User: A tyrosine that can both pack and hydrogen bond sits among hydrophobic strand residues on my target, an Lrp/AsnC family transcriptional regulator from the TACK group.

The target is: MKSEKTVSAYVLITCDKGTEESVIEEIRHVDYVKEVQETFGAYNIIAKLVSRKAELIKKAISWQMRKISNVKSTLLLMEV

My starting nanobody is: EVQLVESGGGLVQAGGSLRLSCVASGITISGNILAWYRQPPGNERDWVATIYRKATAYADSVKGRFTVSRDNAKNTLYLQMNSLEPEDTATYYCWDFKNNIWGQGTLVTVSS

Structure prediction before any mutation:
Amino acid sequence: MKSEKTVSAYVLITCDKGTEESVIEEIRHVDYVKEVQETFGAYNIIAKLVSRKAELIKKAISWQMRKISNVKSTLLLMEV
Amino acid sequence: EVQLVESGGGLVQAGGSLRLSCVASGITISGNILAWYRQPPGNERDWVATIYRKATAYADSVKGRFTVSRDNAKNTLYLQMNSLEPEDTATYYCWDFKNNIWGQGTLVTVSS
């Protein structure tokens, strides 16, 4: 039996118009990303990340997700 | 047909508390990304907080003092504001992410 807990987060992402599909494909390869899809409104993409530590999610965003060339901004929403 | 109506603003002493409400009509808020913004007198509109499902984010200036929440049965977004400071004086707006719709705002004045 394991008694480990995880933290979940959502990231709202803006990207250059017309790049949503390619950005989504790159986001799928970011550590801890469980789900990613297009969204409507002021952001183009929403991703769900799950990890054992919030710090790991934050690092994946800063070191991997924000390095994707057409990503303009991210907003991290933490559960809990 | 989509409307957001803020209420609960008023005059409060520093250190006090207020709860703002934003009632939505024409949309169901339970699956939407919703936010609070504020506009201090003579200044630009600043982001305050965002909520999606159970996940939240806060501006550093309000973290620990403000809490965003929702009541899906009442189709209402809330902002609980504690330990208010004069710098919190602003018109507060709720915002629906999906439709890019703003409410009319509710004025909060914090006196020293």
């Amino acid at each position: 039996m394991k008694s480990e807990k995880t933290v979940s987060a959502y990231v709202l992402i803006t990207c250059d118009k017309g790049t949503e599909e390619s950005v989504i494909e790159e986001i799928r390869h970011v550590d801890y990303v469980k789900e990613v899809q297009e969204t409507f409104g002021a952001y183009n993409i929403i991703a769900k990340l799950v990890s054992r530590k919030a710090e790991l999610i934050k690092k994946a965003i800063s070191w991997q997700m924000r390095k994707i060339s057409n990503v303009k901004s991210t907003l991290l929403l933490m559960e809990v | 047909e989509v409307q957001l109506v803020e209420s609960g603003g008023g005059l409060v002493q520093a250190g006090g508390s207020l709860r703002l409400s934003c009632v939505a009509s024409g949309i169901t808020i339970s699956g939407n990304i919703l936010a609070w913004y504020r506009q201090p007198p003579g200044n630009e509109r600043d982001w305050v907080a965002t909520i999606y499902r159970k996940a939240t984010a806060y501006a550093d200036s309000v973290k620990g003092r403000f809490t965003v929440s929702r009541d899906n049965a009442k189709n209402t977004l809330y902002l609980q504001m504690n330990s208010l400071e004069p710098e919190d004086t602003a018109t507060y707006y709720c915002w629906d992410f999906k439709n890019n719709i703003w409410g009319q705002g509710t004025l909060v004045t914090v006196s020293s």

How do they meet?

Reply: The structures and binding effects here are model predictions, so experiments might show something different. Numbering is sequential along each chain, without an antibody scheme.

That tyrosine, target Y10, meets Y52 and R53 of the binder's CDR2, which also lies along the target strand from L75 to M78. CDR1 touches target L12, framework W47 touches target L75, and CDR3 meets the target loop from F40 to Y43.

User: Trial 1 is T56Q/F97W. Binder T56 shares a backbone hydrogen bond with target M78, and F97 in CDR3 rests against target A42 and Y43. Is the variant predicted to bind less or more avidly than the start?

Reply: About equally avidly, by prediction, so the start remains the running best. Q56 keeps the backbone bond and reaches target V80, W97 adds target T39 and G41, and binder K54 gains a backbone bond to V80. Extra contact apparently need not bring a gain.

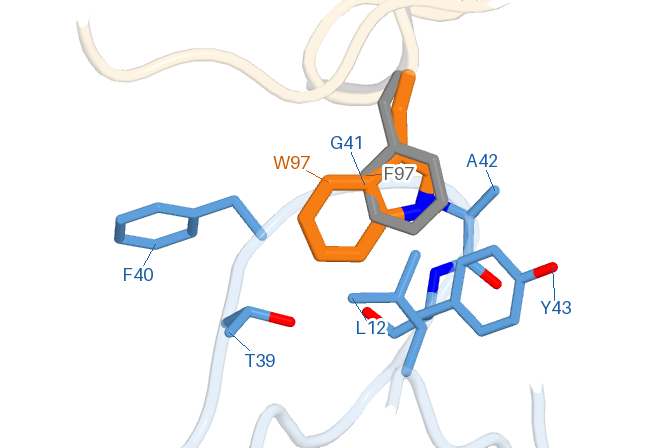
F97W beside target T39 to Y43, with the old side chain gray, the new one orange and target residues blue. Here and below, any dashes link polar atoms that lie close in one sampled model; the text follows the consensus of the predictions, so the two can differ.

User: Trial 2 is Y52F/R53L. Binder Y52 touches target Y10 and I46, while R53 lies against Y10 and hydrogen bonds to it. Should I expect binding to stay intact or change?

Reply: Expect a change for the worse. Both new side chains keep their packing partners, but leucine cannot make the hydrogen bond. Removing two neighboring polar groups may be the cost.

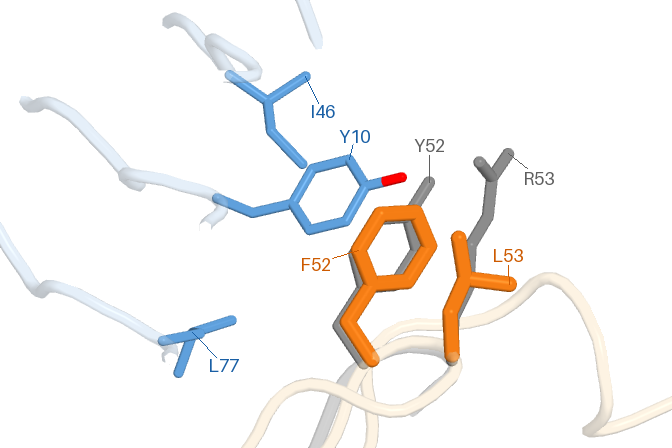
Y52F/R53L near target Y10, I46 and L77.

User: Trial 3 is Y52R/A57D, replacing that same binder tyrosine and an alanine against target L75 and L77. Is modelled binding tighter or looser?

Reply: Far looser in the model, with no reliable pose to inspect. Both substitutions bring charge to a largely hydrophobic surface, where shedding water is probably costly.

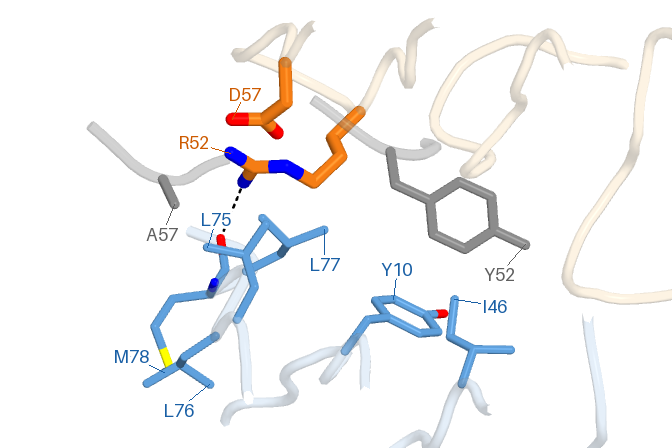
Y52R/A57D near target Y10, I46, L75 and L77.

User: Trial 4 is K54N/A55M, in CDR2. K54 touches target E79, and A55 sits against target L77, M78 and E79. Before I order it, does it hurt binding?

Reply: Yes, predicted binding suffers greatly, and the binder's placement becomes uncertain. Methionine may be too large for the alanine's space, though losing the lysine beside an acidic residue could also matter.

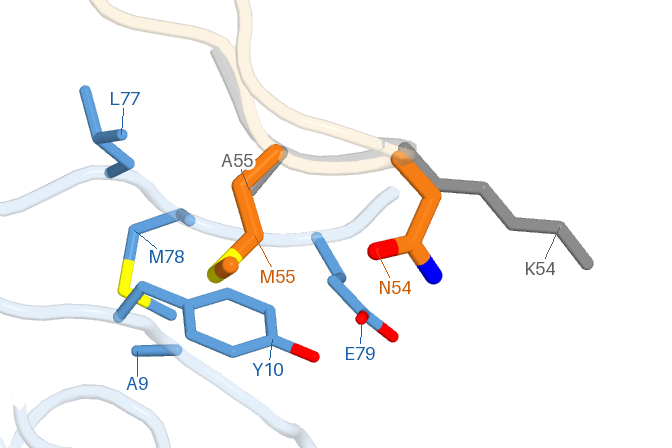
K54N/A55M laid onto the earlier pose, near target L77, M78 and E79.

User: Trial 5 is R53L/A55M, changing the arginine on target Y10 and the alanine on target L77 to E79. Does it reduce affinity?

Reply: Yes, predicted affinity falls sharply, again without a dependable pose. A55M is common to this trial and the previous one, which suggests crowding without isolating it.

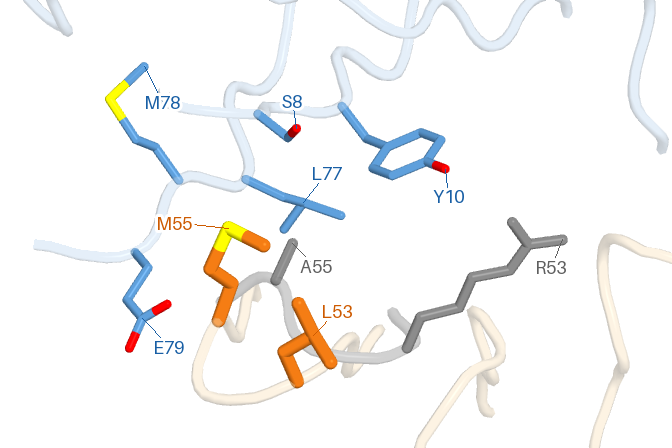
R53L/A55M near target Y10 and L77 to E79.

User: Trial 6 is R53L alone, removing the hydrogen bond donor beside target Y10. Should it bind less or more avidly than the running best?

Reply: About equally avidly in the prediction, and it is not carried forward. L53 still touches Y10, so the hydrogen bond seems dispensable. That points more firmly to A55M in trial 5.

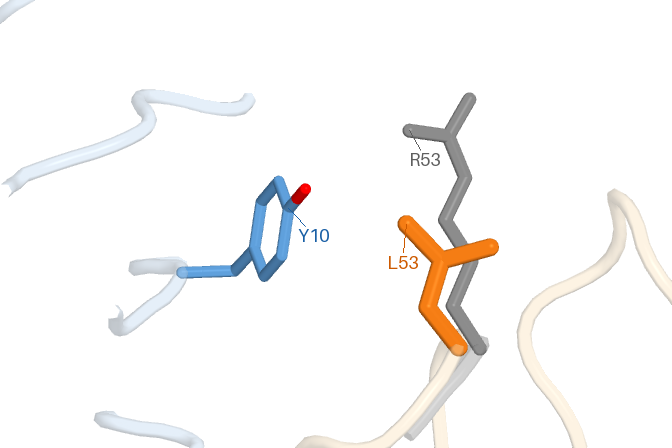
R53L beside target Y10.

User: Trial 7 is R53N/K98R. Binder R53 contacts target Y10, and K98 in CDR3 only grazes target F40. Should I expect this to leave binding intact or change it?

Reply: Predicted binding changes much for the worse, and no trustworthy pose emerges. Asparagine may be too short and polar to cover Y10 as arginine or leucine does, but the two substitutions are not separated here.

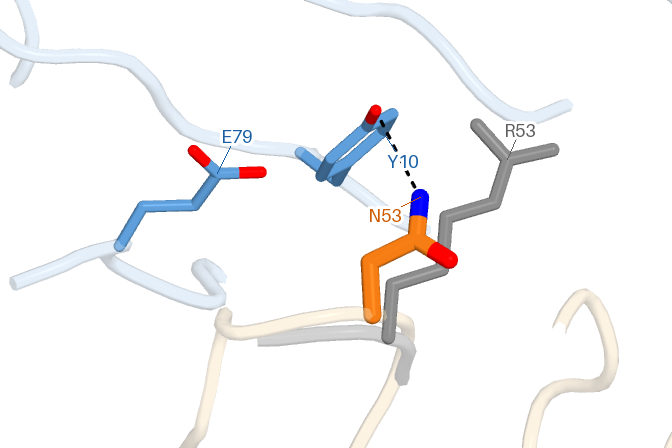
R53N near target Y10 and E79.

User: Trial 8 is T50L/Y52W. In CDR2, T50 touches target L77, and Y52 touches target Y10 and I46. Is the expected binding tighter or looser?

Reply: Much looser, as computed, with the complex left uncertain. Both side chains grow, so they may overfill the space against the target's strands.

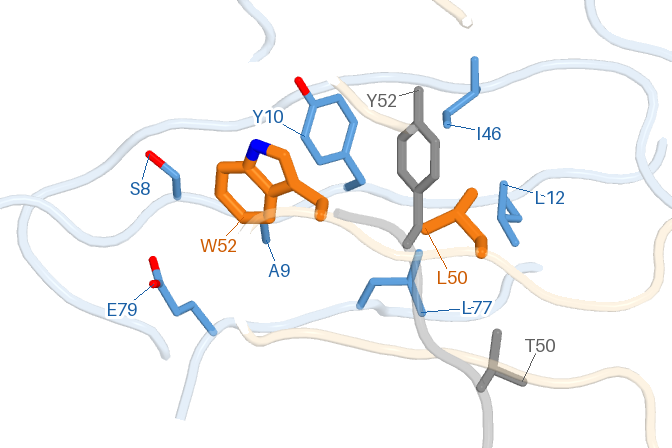
T50L/Y52W near target Y10, L12, I46 and L77.

User: Trial 9 is K54I/T56V, at the lysine touching target E79 and the threonine whose backbone pairs with target M78. Before it goes on the order sheet, does it hurt binding?

Reply: Yes, modelled binding suffers badly, and there is no reliable view of the new contacts. Two hydrophobic, beta-branched replacements might disturb the CDR2 turn that positions the backbone for pairing.

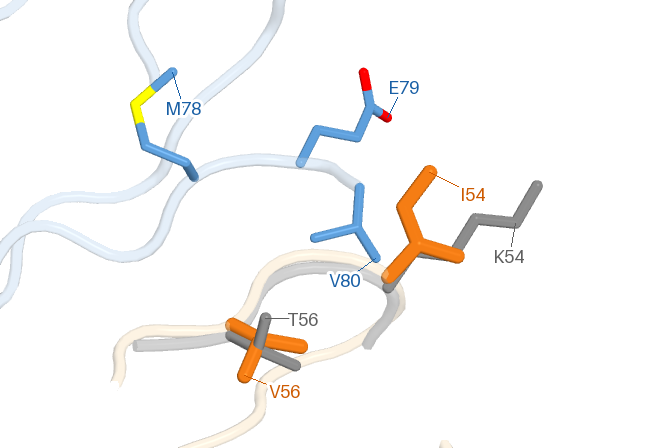
K54I/T56V beside target M78, E79 and V80.

User: Trial 10 is K54R/A55P. Both original residues touch target E79, and A55 also meets target L77 and M78. Does this reduce affinity?

Reply: Yes, computed affinity drops steeply, without a credible pose. Arginine preserves the charge, so proline is the likelier cause, since it restricts the backbone right beside binder T56.

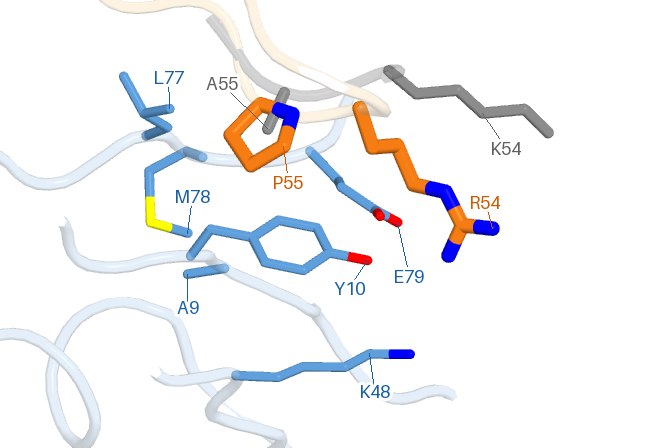
K54R/A55P laid onto the earlier pose, near target L77, M78 and E79.

User: Trial 11 is I33V, in CDR1, where isoleucine touches target L12. Is the variant expected to bind less or more avidly?

Reply: More avidly, by prediction, and it becomes the running best. V33 still touches L12 with one carbon fewer. It may let nearby residues settle more comfortably, though the contacts alone do not explain the gain.

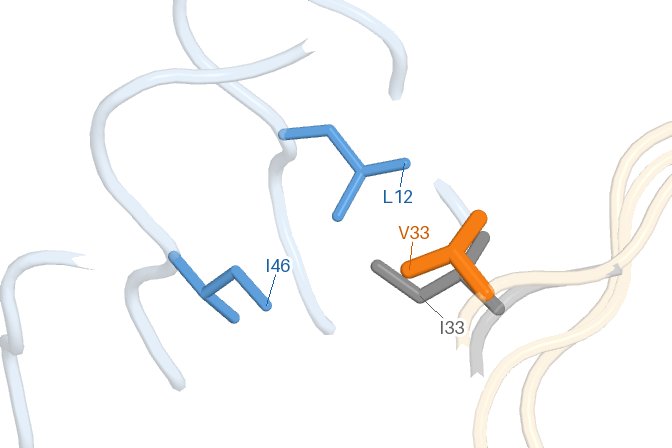
I33V near target L12 and I46.

User: Trial 12 adds T50S/Y52M to that design. Binder T50 now touches target L75 and L77, and Y52 still meets target Y10 and I46. Should I expect binding to hold or change?

Reply: Expect a large change for the worse, with no well-defined pose. Serine loses a methyl group and methionine gives up the flat ring, so the pair probably fits the hydrophobic surface less well.

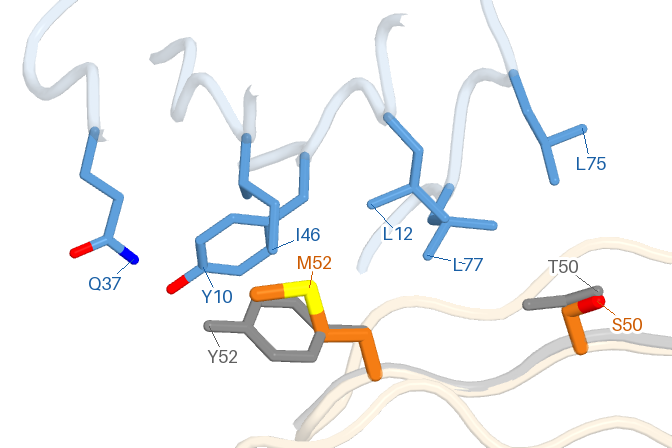
T50S/Y52M laid onto the earlier pose, near target Y10, I46, L75 and L77.

User: Trial 13 is R53M/T56Y, at the residues hydrogen bonded to target Y10 and M78, respectively. Relative to the running best, is predicted binding tighter or looser?

Reply: Far looser in the prediction. M53 touches Y10 without the hydrogen bond, Y56 keeps its backbone bond and reaches target V80, and binder A57 loses target L77. The bulky tyrosine may shift the strand, though methionine could contribute.

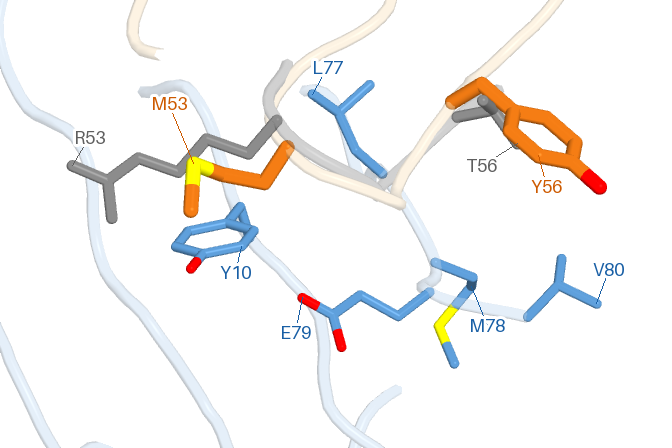
R53M/T56Y near target Y10 and L77 to V80.

User: Trial 14 is L34M/F97N. L34 in CDR1 has no consistent target contact. F97 lies against target A42 and Y43, and in this design shares a backbone hydrogen bond with A42. Before I order it, does it hurt binding?

Reply: No, it is predicted to help, and both substitutions join I33V in the running best. N97 hydrogen bonds to the backbone of target F40, A42 and Y43, and touches G41 and Y43. Binder Y52 gains a hydrogen bond to target Q37, and binder W95 gains contact with Y43. A small amide probably suits the loop's backbone groups better than a phenyl ring. M34 still makes no lasting contact, but could help indirectly.

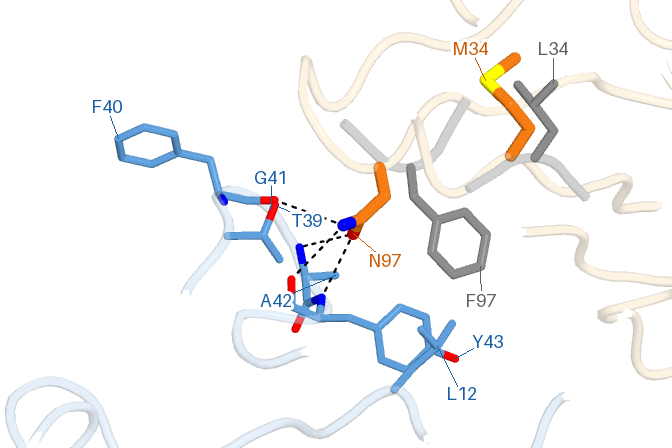
L34M/F97N with target L12 and T39 to Y43.

User: Trial 15 is Y52F alone, at the tyrosine that touches target Y10 and I46 and now bonds to target Q37. Does it reduce affinity?

Reply: No, predicted affinity seems steady, and the running best keeps Y52. F52 loses the Q37 bond but retains both packing contacts, so the ring appears to matter more than the hydroxyl. Each half of trial 2 is thus tolerated alone, although in different backgrounds.

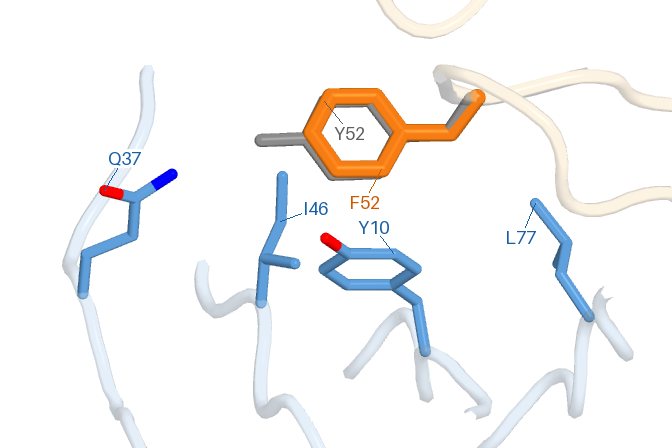
Y52F near target Y10, Q37 and I46.

User: Trial 16 is V33L/A55F. Binder V33 touches target L12, and A55 touches target L77 to E79. Should the variant bind less or more avidly?

Reply: Far less avidly, as modelled. L33 keeps L12, and F55 adds target S8, A9 and Y10. However, binder Y52 loses its bond to target Q37, R53 its packing on Y10, and W95 its contact with target Y43. The larger side chains may wedge the surfaces apart.

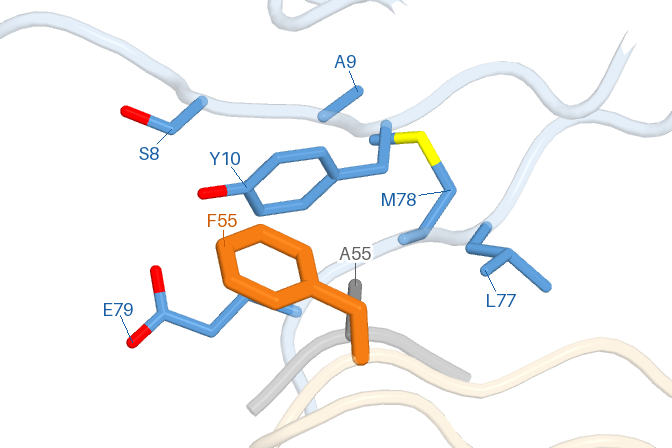
A55F among target S8 to Y10 and L77 to E79.

User: Trial 17 is Y52L/A57G. Binder Y52 contacts target Y10, Q37 and I46, and A57 rests on target L77. Should I expect binding to stay intact or change?

Reply: Expect it to worsen. L52 keeps Y10 and I46 but loses the Q37 bond, G57 only brushes target L76 and L77, and binder R53 loses its hydrogen bond to Y10. Thinner packing and a more flexible backbone are plausible causes.

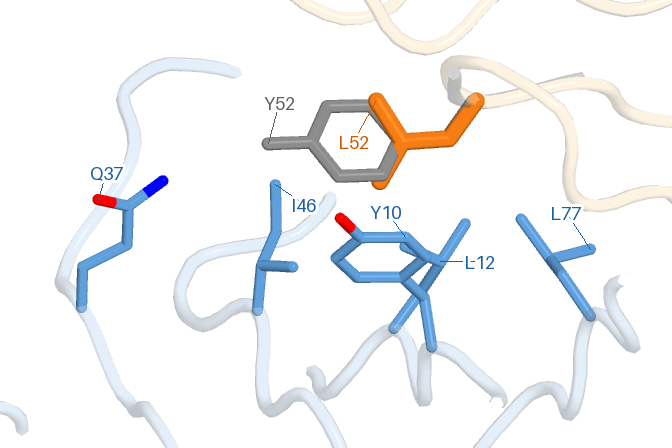
Y52L near target Y10, Q37 and I46.

User: Trial 18 is Y52R/W95F. Y52 has those same three partners, and W95 in CDR3 lies against target A42 and Y43. Is modelled binding tighter or looser?

Reply: Much looser in the model, with no dependable placement. As in trial 3, a charge near target I46 may be unfavorable, and the smaller ring at binder position 95 may cover the loop less well.

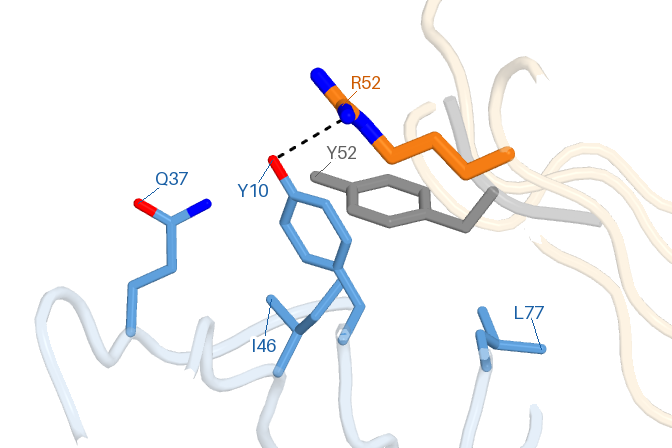
Y52R near target Y10, Q37, I46 and L77.

User: Trial 19 is N32R/K98R. N32 in CDR1 makes no persistent target contact, and K98 skims target F40 and G41. Before I add it to the order sheet, does it hurt binding?

Reply: No, predicted binding improves, making this the running best. R32 still lacks a stable contact, R98 only skims the same pair, and binder Y52 loses its bond to target Q37. These contacts do not explain the gain, and neither substitution can be credited alone.

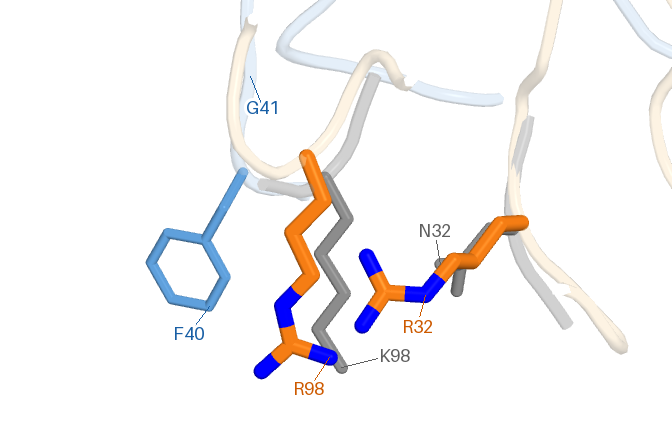
N32R/K98R with target F40 and G41.

User: Which design is best overall?

Reply: The one carrying N32R/I33V/L34M/F97N/K98R. It is predicted to bind far better than the start, and its interface is modelled with confidence.

Its sequence is: EVQLVESGGGLVQAGGSLRLSCVASGITISGRVMAWYRQPPGNERDWVATIYRKATAYADSVKGRFTVSRDNAKNTLYLQMNSLEPEDTATYYCWDNRNNIWGQGTLVTVSS

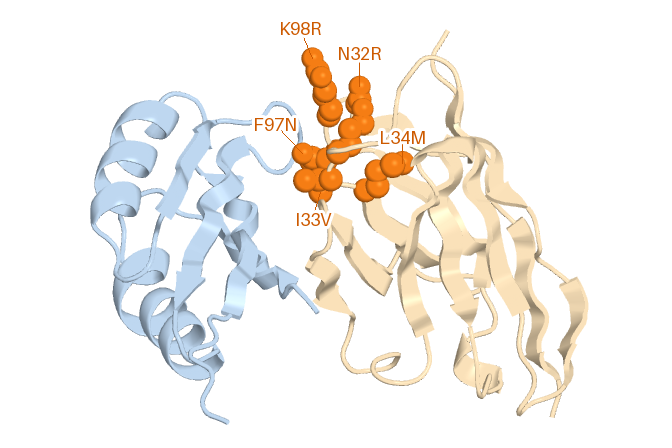
The whole final complex, with the target pale blue, the binder pale orange and side chains that differ from the start as orange spheres.

User: What does this target want from a binder?

Reply: Along the target's strands, the predictions favor a close, mostly hydrophobic fit: binder V33 on target L12, W47 on L75, T50 on L75 and L77, and alanines at 55 and 57 against L77. The backbone at binder 56 pairs with target M78. Binder 52 suits tyrosine or phenylalanine against target Y10 and I46, and 53 accepts arginine or leucine on Y10. Side-chain hydrogen bonds at those two positions appear optional.

At the target's F40 to Y43 loop, the favored design packs with W95 and bonds to the backbone with N97. That asparagine arrives together with M34, just as R32 arrives with R98, so the evidence supports each as a pair.

The predictions disfavor variants with bulk or proline at binder 55, charge at 52 or 57, resized side chains at both 50 and 52, or hydrophobic replacements at both 54 and 56. All these warnings come from paired substitutions. Overall, they favor preserving the compact fit of CDR2 over adding contacts with larger side chains.